Designing a minibinder against a DUF6471 domain-containing protein

Target sequence: MNVRDWNSYAKSVLKAEMARRQVNAPELVQKLEELGIEDNARNVANKIARGSFSAAFLFQCLAAMEVKNLHLGED

Starting binder sequence: MNKIDFLKLFKEFAEKELDSPKELEEAIKTIKRYRSMAERAGLPKDKIFLTVVIAMLEADLEKAKEEEAANQ

Modelled complex:
């Protein structure tokens, strides 16, 4: 598995949690700012769409949305 | 009930810079410990997610090592 495959998986997880919580990029930026993390909606949307974000960014987004349990296609 | 406390994990790392090899190596150790917990708990989907996170952190570590070497 290469880096592109890992990023694609991480992108899917992040987008799924955003969709489940009905959080769009502007709302995610507001939540990130509440944690002291500066960004903007365009930059956040681009990072997510490209799947080129760091592990740190993934942690920040999931913490900002207060994700307790991942919903990874459980049957 | 065996569950991984992801909120604690995400919050712990959300406030870290994770921009030095030492910090990234420590993060990798922690995530590997969580992956072992997921394996023992029979949580294969959590194990997969944590494996992906480890791979992302390892890529970040290689970048940090390159940057550190360039600054010496």
């Amino acid at each position: 598995m290469n880096v592109r495959d890992w990023n694609s998986y991480a992108k899917s997880v992040l987008k799924a949690e955003m969709a489940r919580r009905q959080v769009n990029a502007p709302e995610l930026v507001q939540k990130l700012e509440e944690l002291g993390i500066e960004d903007n909606a365009r930059n956040v949307a681009n990072k997510i769409a490209r799947g080129s974000f760091s592990a740190a960014f993934l942690f920040q987004c999931l913490a900002a949305m207060e994700v307790k349990n991942l919903h990874l296609g459980e049957d | 009930m065996n569950k991984i406390d992801f909120l604690k994990l995400f919050k712990e790392f959300a406030e870290k810079e994770l921009d030095s090899p030492k910090e990234l190596e420590e993060a990798i150790k922690t995530i590997k410990r969580y992956r072992s917990m997921a394996e023992r708990a029979g949580l294969p989907k959590d194990k997969i997610f944590l494996t992906v996170v480890i791979a992302m952190l390892e890529a970040d570590l290689e970048k940090a090592k390159e940057e550190e070497a360039a600054n010496q």

The target is a DUF6471 domain-containing protein from Alphaproteobacteria, or possibly one domain of it. The site is largely hydrophobic: the target's helices present Trp6, Tyr9, Ala55, Phe59 and Leu62, and its loops add Phe53, Ser54, Val67, Lys68, Leu70 and Leu72. The 72-residue binder meets it mainly through helices 1 and 3. Every structure and binding verdict here comes from computation, not experiment. Each step makes one or more replacements in the binder and compares the result with the running best.

1. Which label fits phenylalanine 6 to arginine, leucine 7 to glutamate and isoleucine 48 to asparagine: beneficial, detrimental or neutral? Prediction: detrimental. Binder position 6 still meets the target's Leu70, but position 7 loses the target's Glu66 and Val67, keeping only Lys68, and position 48 lets go of the target's Tyr9. Lost hydrophobic contact is a plausible cause, though the replacements cannot be separated. The starting design stays.

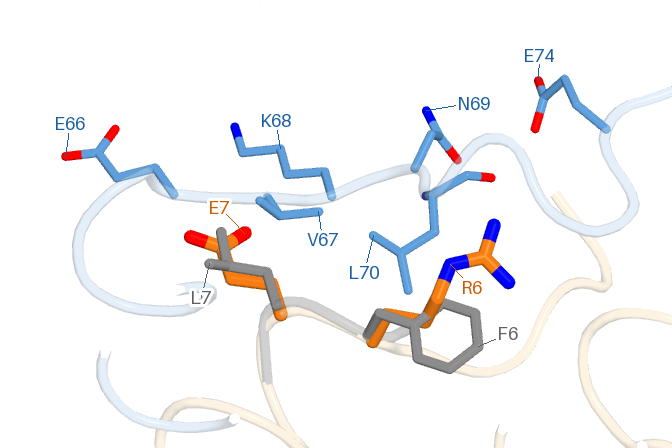
Phenylalanine 6 to arginine and leucine 7 to glutamate near target Val67, Lys68 and Leu70, with old side chains gray, new ones orange and target residues blue. Here and below, any dashes link polar atoms that lie close in one sampled model; some don't hold up in repeat predictions, and the text doesn't count them.

2. Are methionine 56 to isoleucine, leucine 57 to methionine and aspartate 60 to glutamate an upgrade over the running best? Prediction: no, a sideways move. Binder position 56 trades the target's Ala10, Phe53 and Leu58 for Trp6, while the new glutamate preserves a hydrogen bond to the target's Ala55 backbone and reaches its Ser54. Gains may offset losses, and nothing is kept.

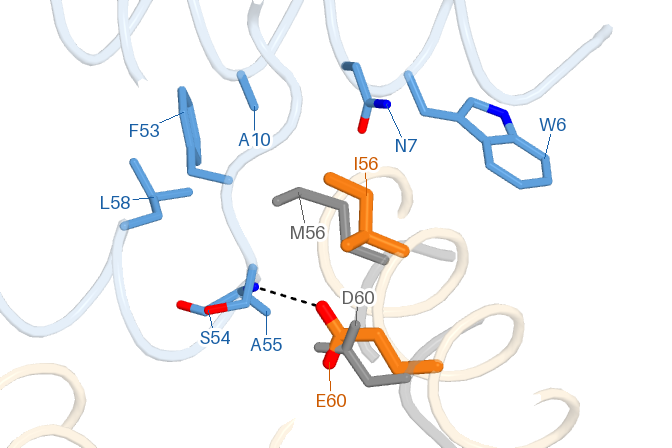
Methionine 56 to isoleucine and aspartate 60 to glutamate, with target Trp6, Phe53, Ser54 and Ala55.

3. Is binding diminished by alanine 55 to methionine? Prediction: no, it is about the same. Both side chains lie against the target's Trp6, so the extra length finds no new partner. Alanine stays.

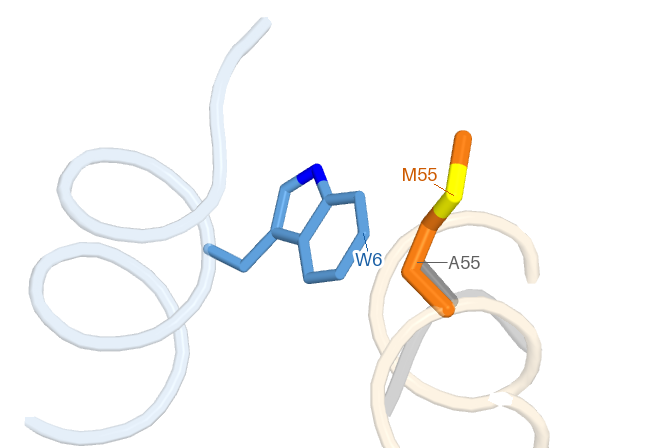
Alanine 55 to methionine beside target Trp6.

4. What would you anticipate from phenylalanine 6 to alanine, leucine 7 to phenylalanine and valine 52 to lysine? Prediction: a steep decline. The variant cannot be placed reliably, so its contacts are unknown, and it is dropped. Binder Val52 normally rests against the target's Trp6 and Tyr9, where burying a charge could be costly, but the helix 1 replacements may also contribute.

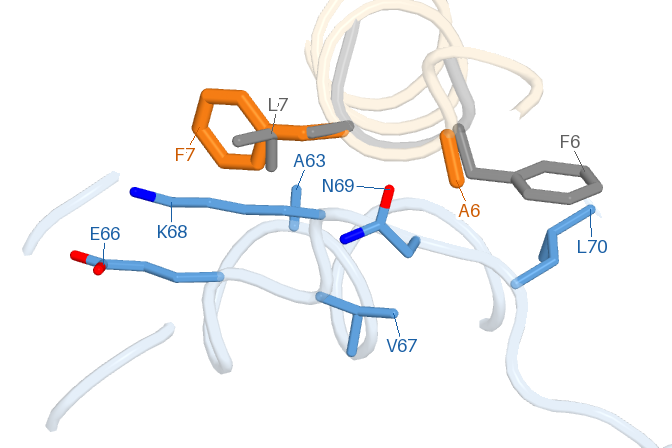
Leucine 7 to phenylalanine and phenylalanine 6 to alanine, with target Val67, Lys68 and Leu70.

5. Is isoleucine 31 to glutamate beneficial, detrimental or neutral? Prediction: detrimental. Either side chain, on helix 2, only grazes the target's Phe59, so the contacts do not explain the loss. A carboxylate may be poorly suited to these nonpolar surroundings. Isoleucine stays.

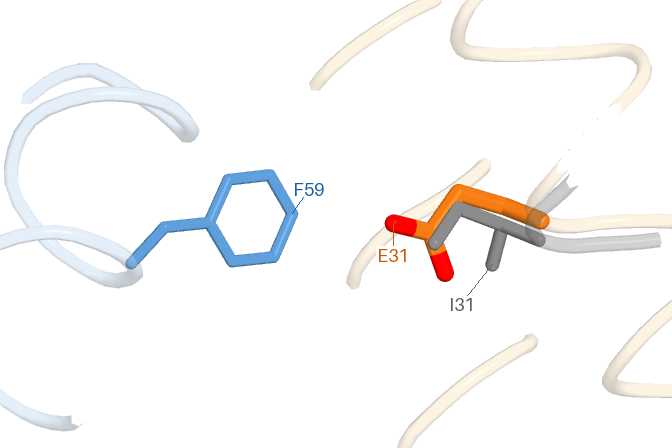
Isoleucine 31 to glutamate near target Phe59.

6. Is lysine 45 to histidine an upgrade for binding? Prediction: no, it's a sideways move. Histidine keeps contact with the target's Leu72 and Gly73, adding a hydrogen bond to the Leu72 backbone but losing Glu74. The exchange appears even, and lysine stays.

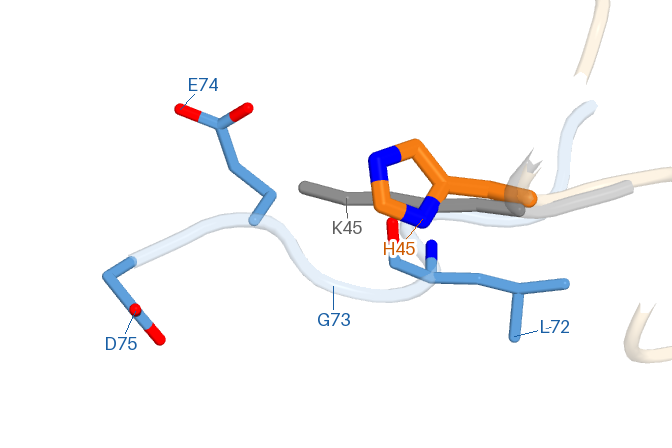
Lysine 45 to histidine beside target Leu72, Gly73 and Glu74.

7. Is binding diminished in the phenylalanine 13 to glutamine variant? Prediction: no, it is enhanced. Glutamine, on helix 1, still touches the target's Phe59, and binder Ala14 and Ile31 now close in on that ring, although binder Phe49 loses the target's Leu58. Removing a bulky ring may let its neighbours settle around the target's. This becomes the running best.

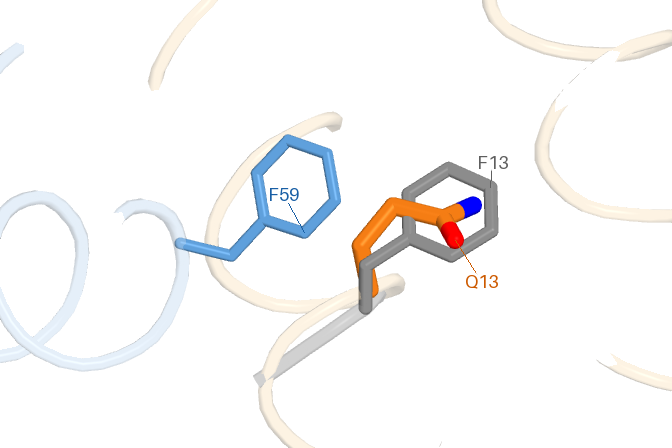
Phenylalanine 13 to glutamine beside target Phe59.

8. If you try phenylalanine 6 to aspartate, phenylalanine 10 to tryptophan and alanine 14 to leucine, what do you expect? Prediction: a large decline. No dependable binding arrangement emerges, and the set is discarded. In the running best, Phe10 nestles among target residues including Phe59, Leu62 and Ala63, with binder Ala14 close alongside. Enlarging both could crowd the interface, while aspartate brings charge toward the target's Leu70.

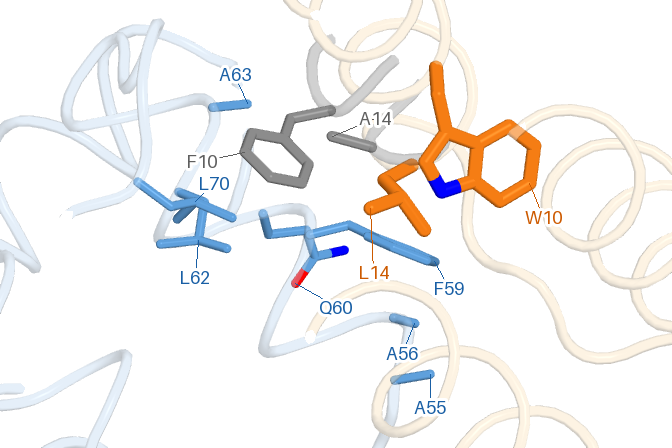
Phenylalanine 10 to tryptophan and alanine 14 to leucine, laid onto the earlier design's pose, with target Phe59, Gln60 and Leu62.

9. How would you label phenylalanine 6 to tyrosine, leucine 7 to glutamate and alanine 55 to lysine: beneficial, detrimental or neutral? Prediction: beneficial. Tyrosine keeps a ring against the target's Leu70, glutamate narrows its contacts to the target's oppositely charged Lys68, and lysine offers a longer chain to the target's Trp6. None earns sole credit, but all are carried forward. The same glutamate appears in step 1, so a losing set need not condemn each member.

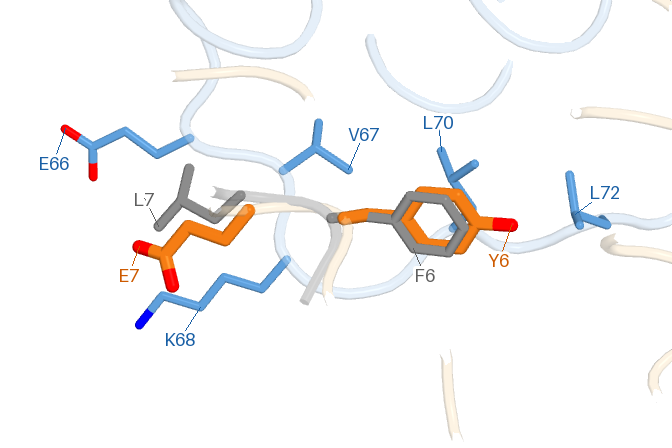
Phenylalanine 6 to tyrosine and leucine 7 to glutamate, with target Lys68 and Leu70.

10. Do phenylalanine 10 to histidine, glutamate 17 to isoleucine and aspartate 60 to tyrosine upgrade the running best? Prediction: no, they are a major downgrade. The binder's placement becomes uncertain, and nothing is kept. Binder Glu17 only skims the target's Ala56, so likelier causes are a polar histidine in a hydrophobic pocket and removal of the aspartate that bonds to the target's Ala55 backbone.

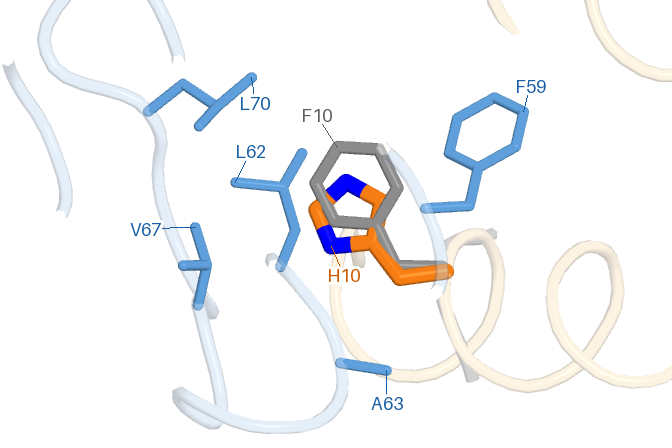
Phenylalanine 10 to histidine among target Phe59, Leu62, Ala63 and Val67.

11. Is binding diminished by tyrosine 6 to phenylalanine, aspartate 46 to leucine and isoleucine 48 to threonine? Prediction: yes, diminished. Position 6 slips off the target's Leu70, while positions 46 and 48 still meet its Leu72 and Tyr9, respectively. Binder Asp60 also loses the target's Ser54. A new hydrogen bond from binder Lys45 to the target's Glu74 backbone apparently does not compensate, and the running best stands.

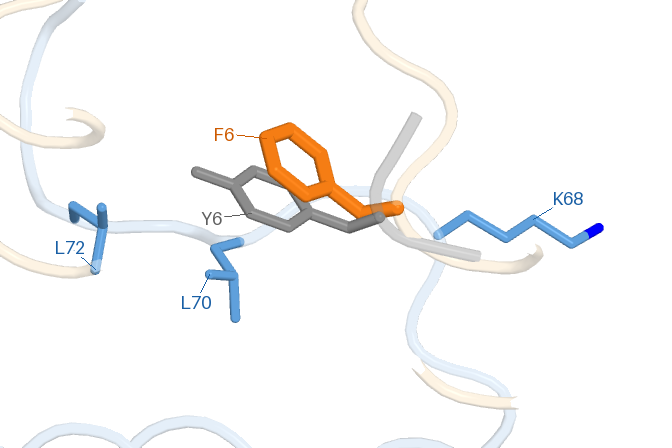
Tyrosine 6 to phenylalanine near target Lys68, Leu70 and Leu72.

12. What outcome would you anticipate from alanine 14 to glycine, lysine 45 to leucine and aspartate 60 to asparagine? Prediction: a decline. Glycine scarcely reaches the target's Phe59 and Gln60, which alanine's methyl group contacts, and it may loosen helix 1. Leucine retains the target's Leu72, and asparagine retains the backbone hydrogen bond but loses the target's Ser54. The set is dropped.

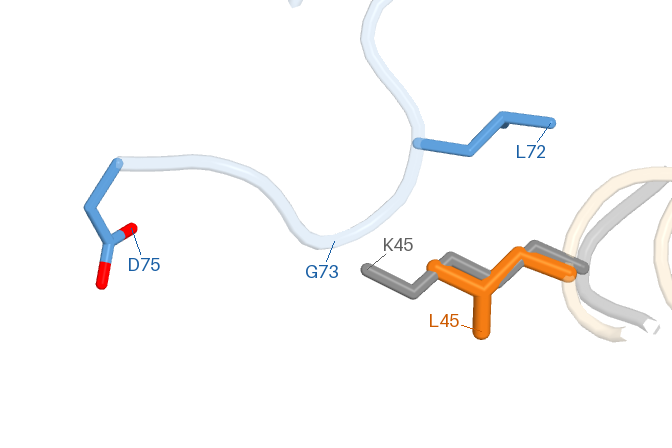
Lysine 45 to leucine beside target Leu72 and Gly73.

13. Are tyrosine 6 to phenylalanine, lysine 55 to glutamate and aspartate 60 to alanine beneficial, detrimental or neutral? Prediction: strongly detrimental. The modelled complex is too uncertain to read. Alanine's side chain cannot hydrogen-bond to the target's Ala55 backbone, which may matter, as may the charge reversal beside its Trp6. None is retained.

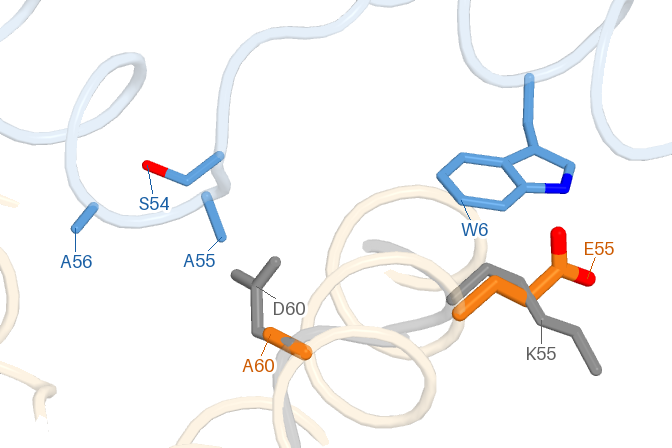
Aspartate 60 to alanine and lysine 55 to glutamate, laid onto the earlier design's pose, with target Trp6, Ser54 and Ala55.

14. Are methionine 1 to serine, isoleucine 31 to methionine and alanine 59 to serine an upgrade? Prediction: yes, an upgrade. Neither serine makes lasting contact with the target, whereas Met31, like the isoleucine before it, leans on the target's Phe59. Its flexible chain may fit the ring better, though the contacts do not establish why the set helps. All three enter the running best.

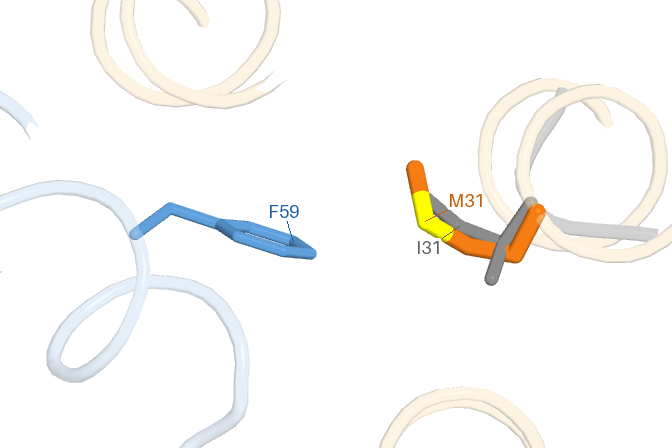
Isoleucine 31 to methionine beside target Phe59.

15. Is binding diminished by glutamine 13 to valine, leucine 18 to valine and lysine 55 to aspartate? Prediction: yes, greatly. Binder Val13 still meets the target's Phe59, but the shortened loop residue 18 no longer does, and binder Met56 loses the target's Leu58. Thinner hydrophobic cover may outweigh the aspartate's new hydrogen bond to the target's Trp6. The running best holds.

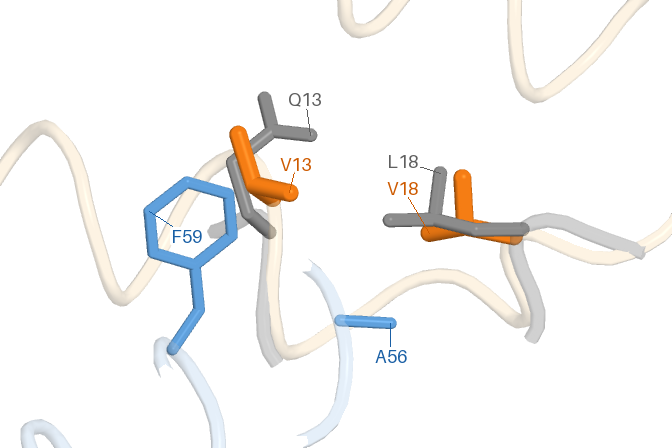
Leucine 18 to valine and glutamine 13 to valine, with target Ala56 and Phe59.

16. If you try glutamate 17 to proline, methionine 31 to isoleucine and isoleucine 48 to glutamate, what happens to binding? Prediction: essentially no change. Proline gives up only a glancing contact, and positions 31 and 48 keep the target's Phe59 and Tyr9, respectively. Isoleucine returns here without an overall cost, which cautions against crediting step 14 to methionine alone. The set is not adopted.

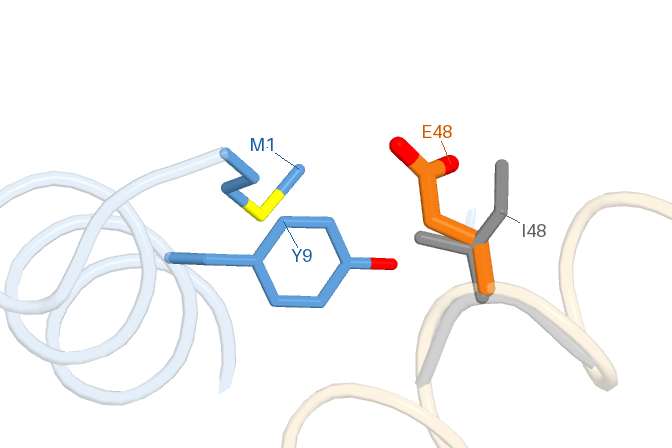
Isoleucine 48 to glutamate near target Met1 and Tyr9.

17. Which label suits glutamate 7 to isoleucine, isoleucine 48 to leucine and valine 52 to phenylalanine: beneficial, detrimental or neutral? Prediction: severely detrimental. Position 7 keeps the target's Lys68, and Phe52 reaches the target's Met1 as well as Trp6 and Tyr9. However, binder Leu48 and Phe49 both lose that tyrosine, and Phe49 also loses the target's Val13. The larger ring may wedge its neighbours away. The variant is discarded.

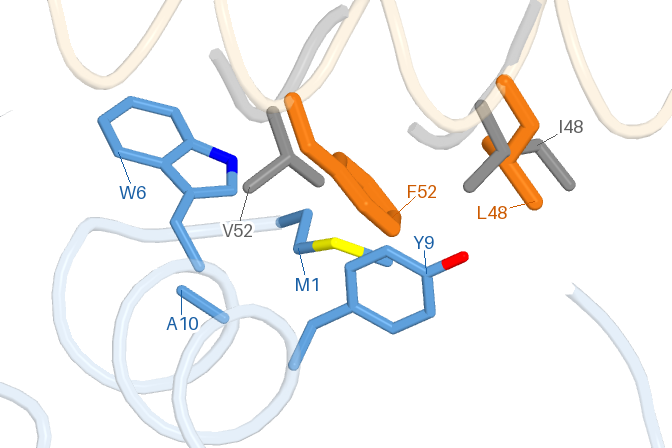
Valine 52 to phenylalanine and isoleucine 48 to leucine, with target Met1, Trp6 and Tyr9.

18. Is lysine 3 to histidine an upgrade over the running best? Prediction: no, a sideways move. A hydrogen bond to the target's Asn69 disappears, suggesting that this loop contact adds little, perhaps because water competes for it. Lysine stays.

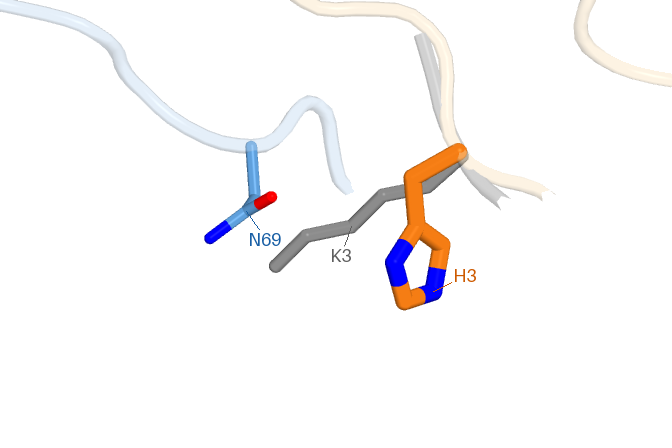
Lysine 3 to histidine near target Asn69.

19. Does lysine 55 to methionine diminish binding? Prediction: no, it is essentially unchanged. Methionine also lies against the target's Trp6, and binder Leu9 gains contact with the target's Phe59. A positive charge at position 55 therefore seems unnecessary, but with no gain, lysine stays.

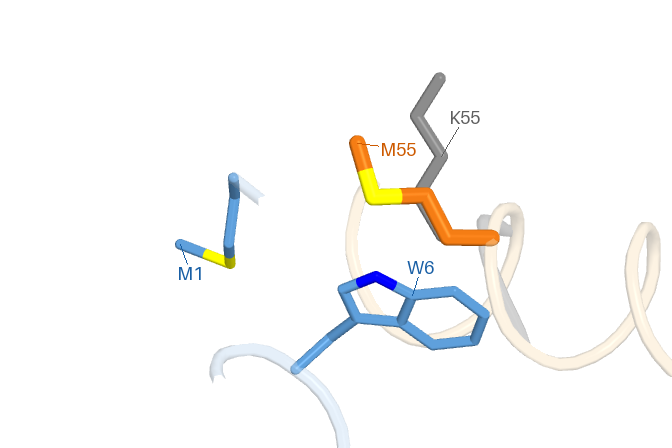
Lysine 55 to methionine near target Met1 and Trp6.

The overall best is the design from step 14, which includes the replacements of steps 7 and 9. It is predicted to bind far better than the start, through a confidently modelled interface.

Final binder sequence: SNKIDYEKLFKEQAEKELDSPKELEEAIKTMKRYRSMAERAGLPKDKIFLTVVIKMLESDLEKAKEEEAANQ

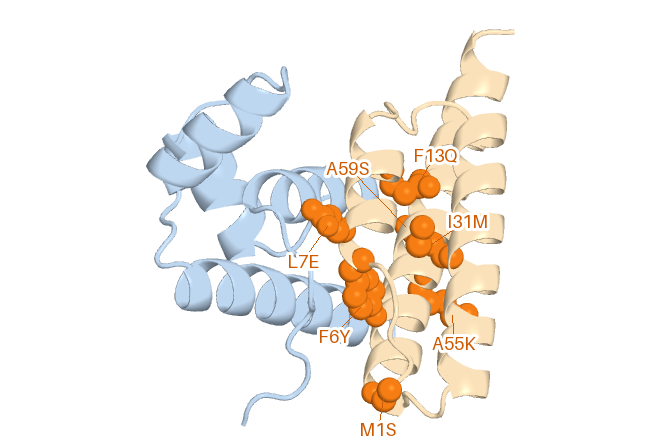
The whole final complex, with the target pale blue, the binder pale orange and side chains that differ from the start as orange spheres.

So what does this target want? The predictions favor a close, mostly nonpolar collar around its Phe59, formed by binder Phe10, Leu18, Met31, Val53 and Leu57, with glutamine preferred to phenylalanine at position 13. Along helix 3, they favor aromatic Phe49 against the target's Tyr9 and Val13, compact Val52 against its Trp6 and Tyr9, and a hydrophobic residue at 56. Binder position 60 appears to need a hydrogen bond acceptor, such as aspartate, for the target's Ala55 backbone. On helix 1, the favored design has tyrosine at 6, glutamate at 7 and a small alanine at 14, while binder positions 3, 45 and 55 tolerate some variety.

The predictions argue most directly against glutamate at binder position 31. With less certainty, because these replacements come in groups, they also disfavor exchanging Phe10, shortening Leu18, adding bulk or charge at 52, making 55 acidic, and putting alanine or tyrosine at 60.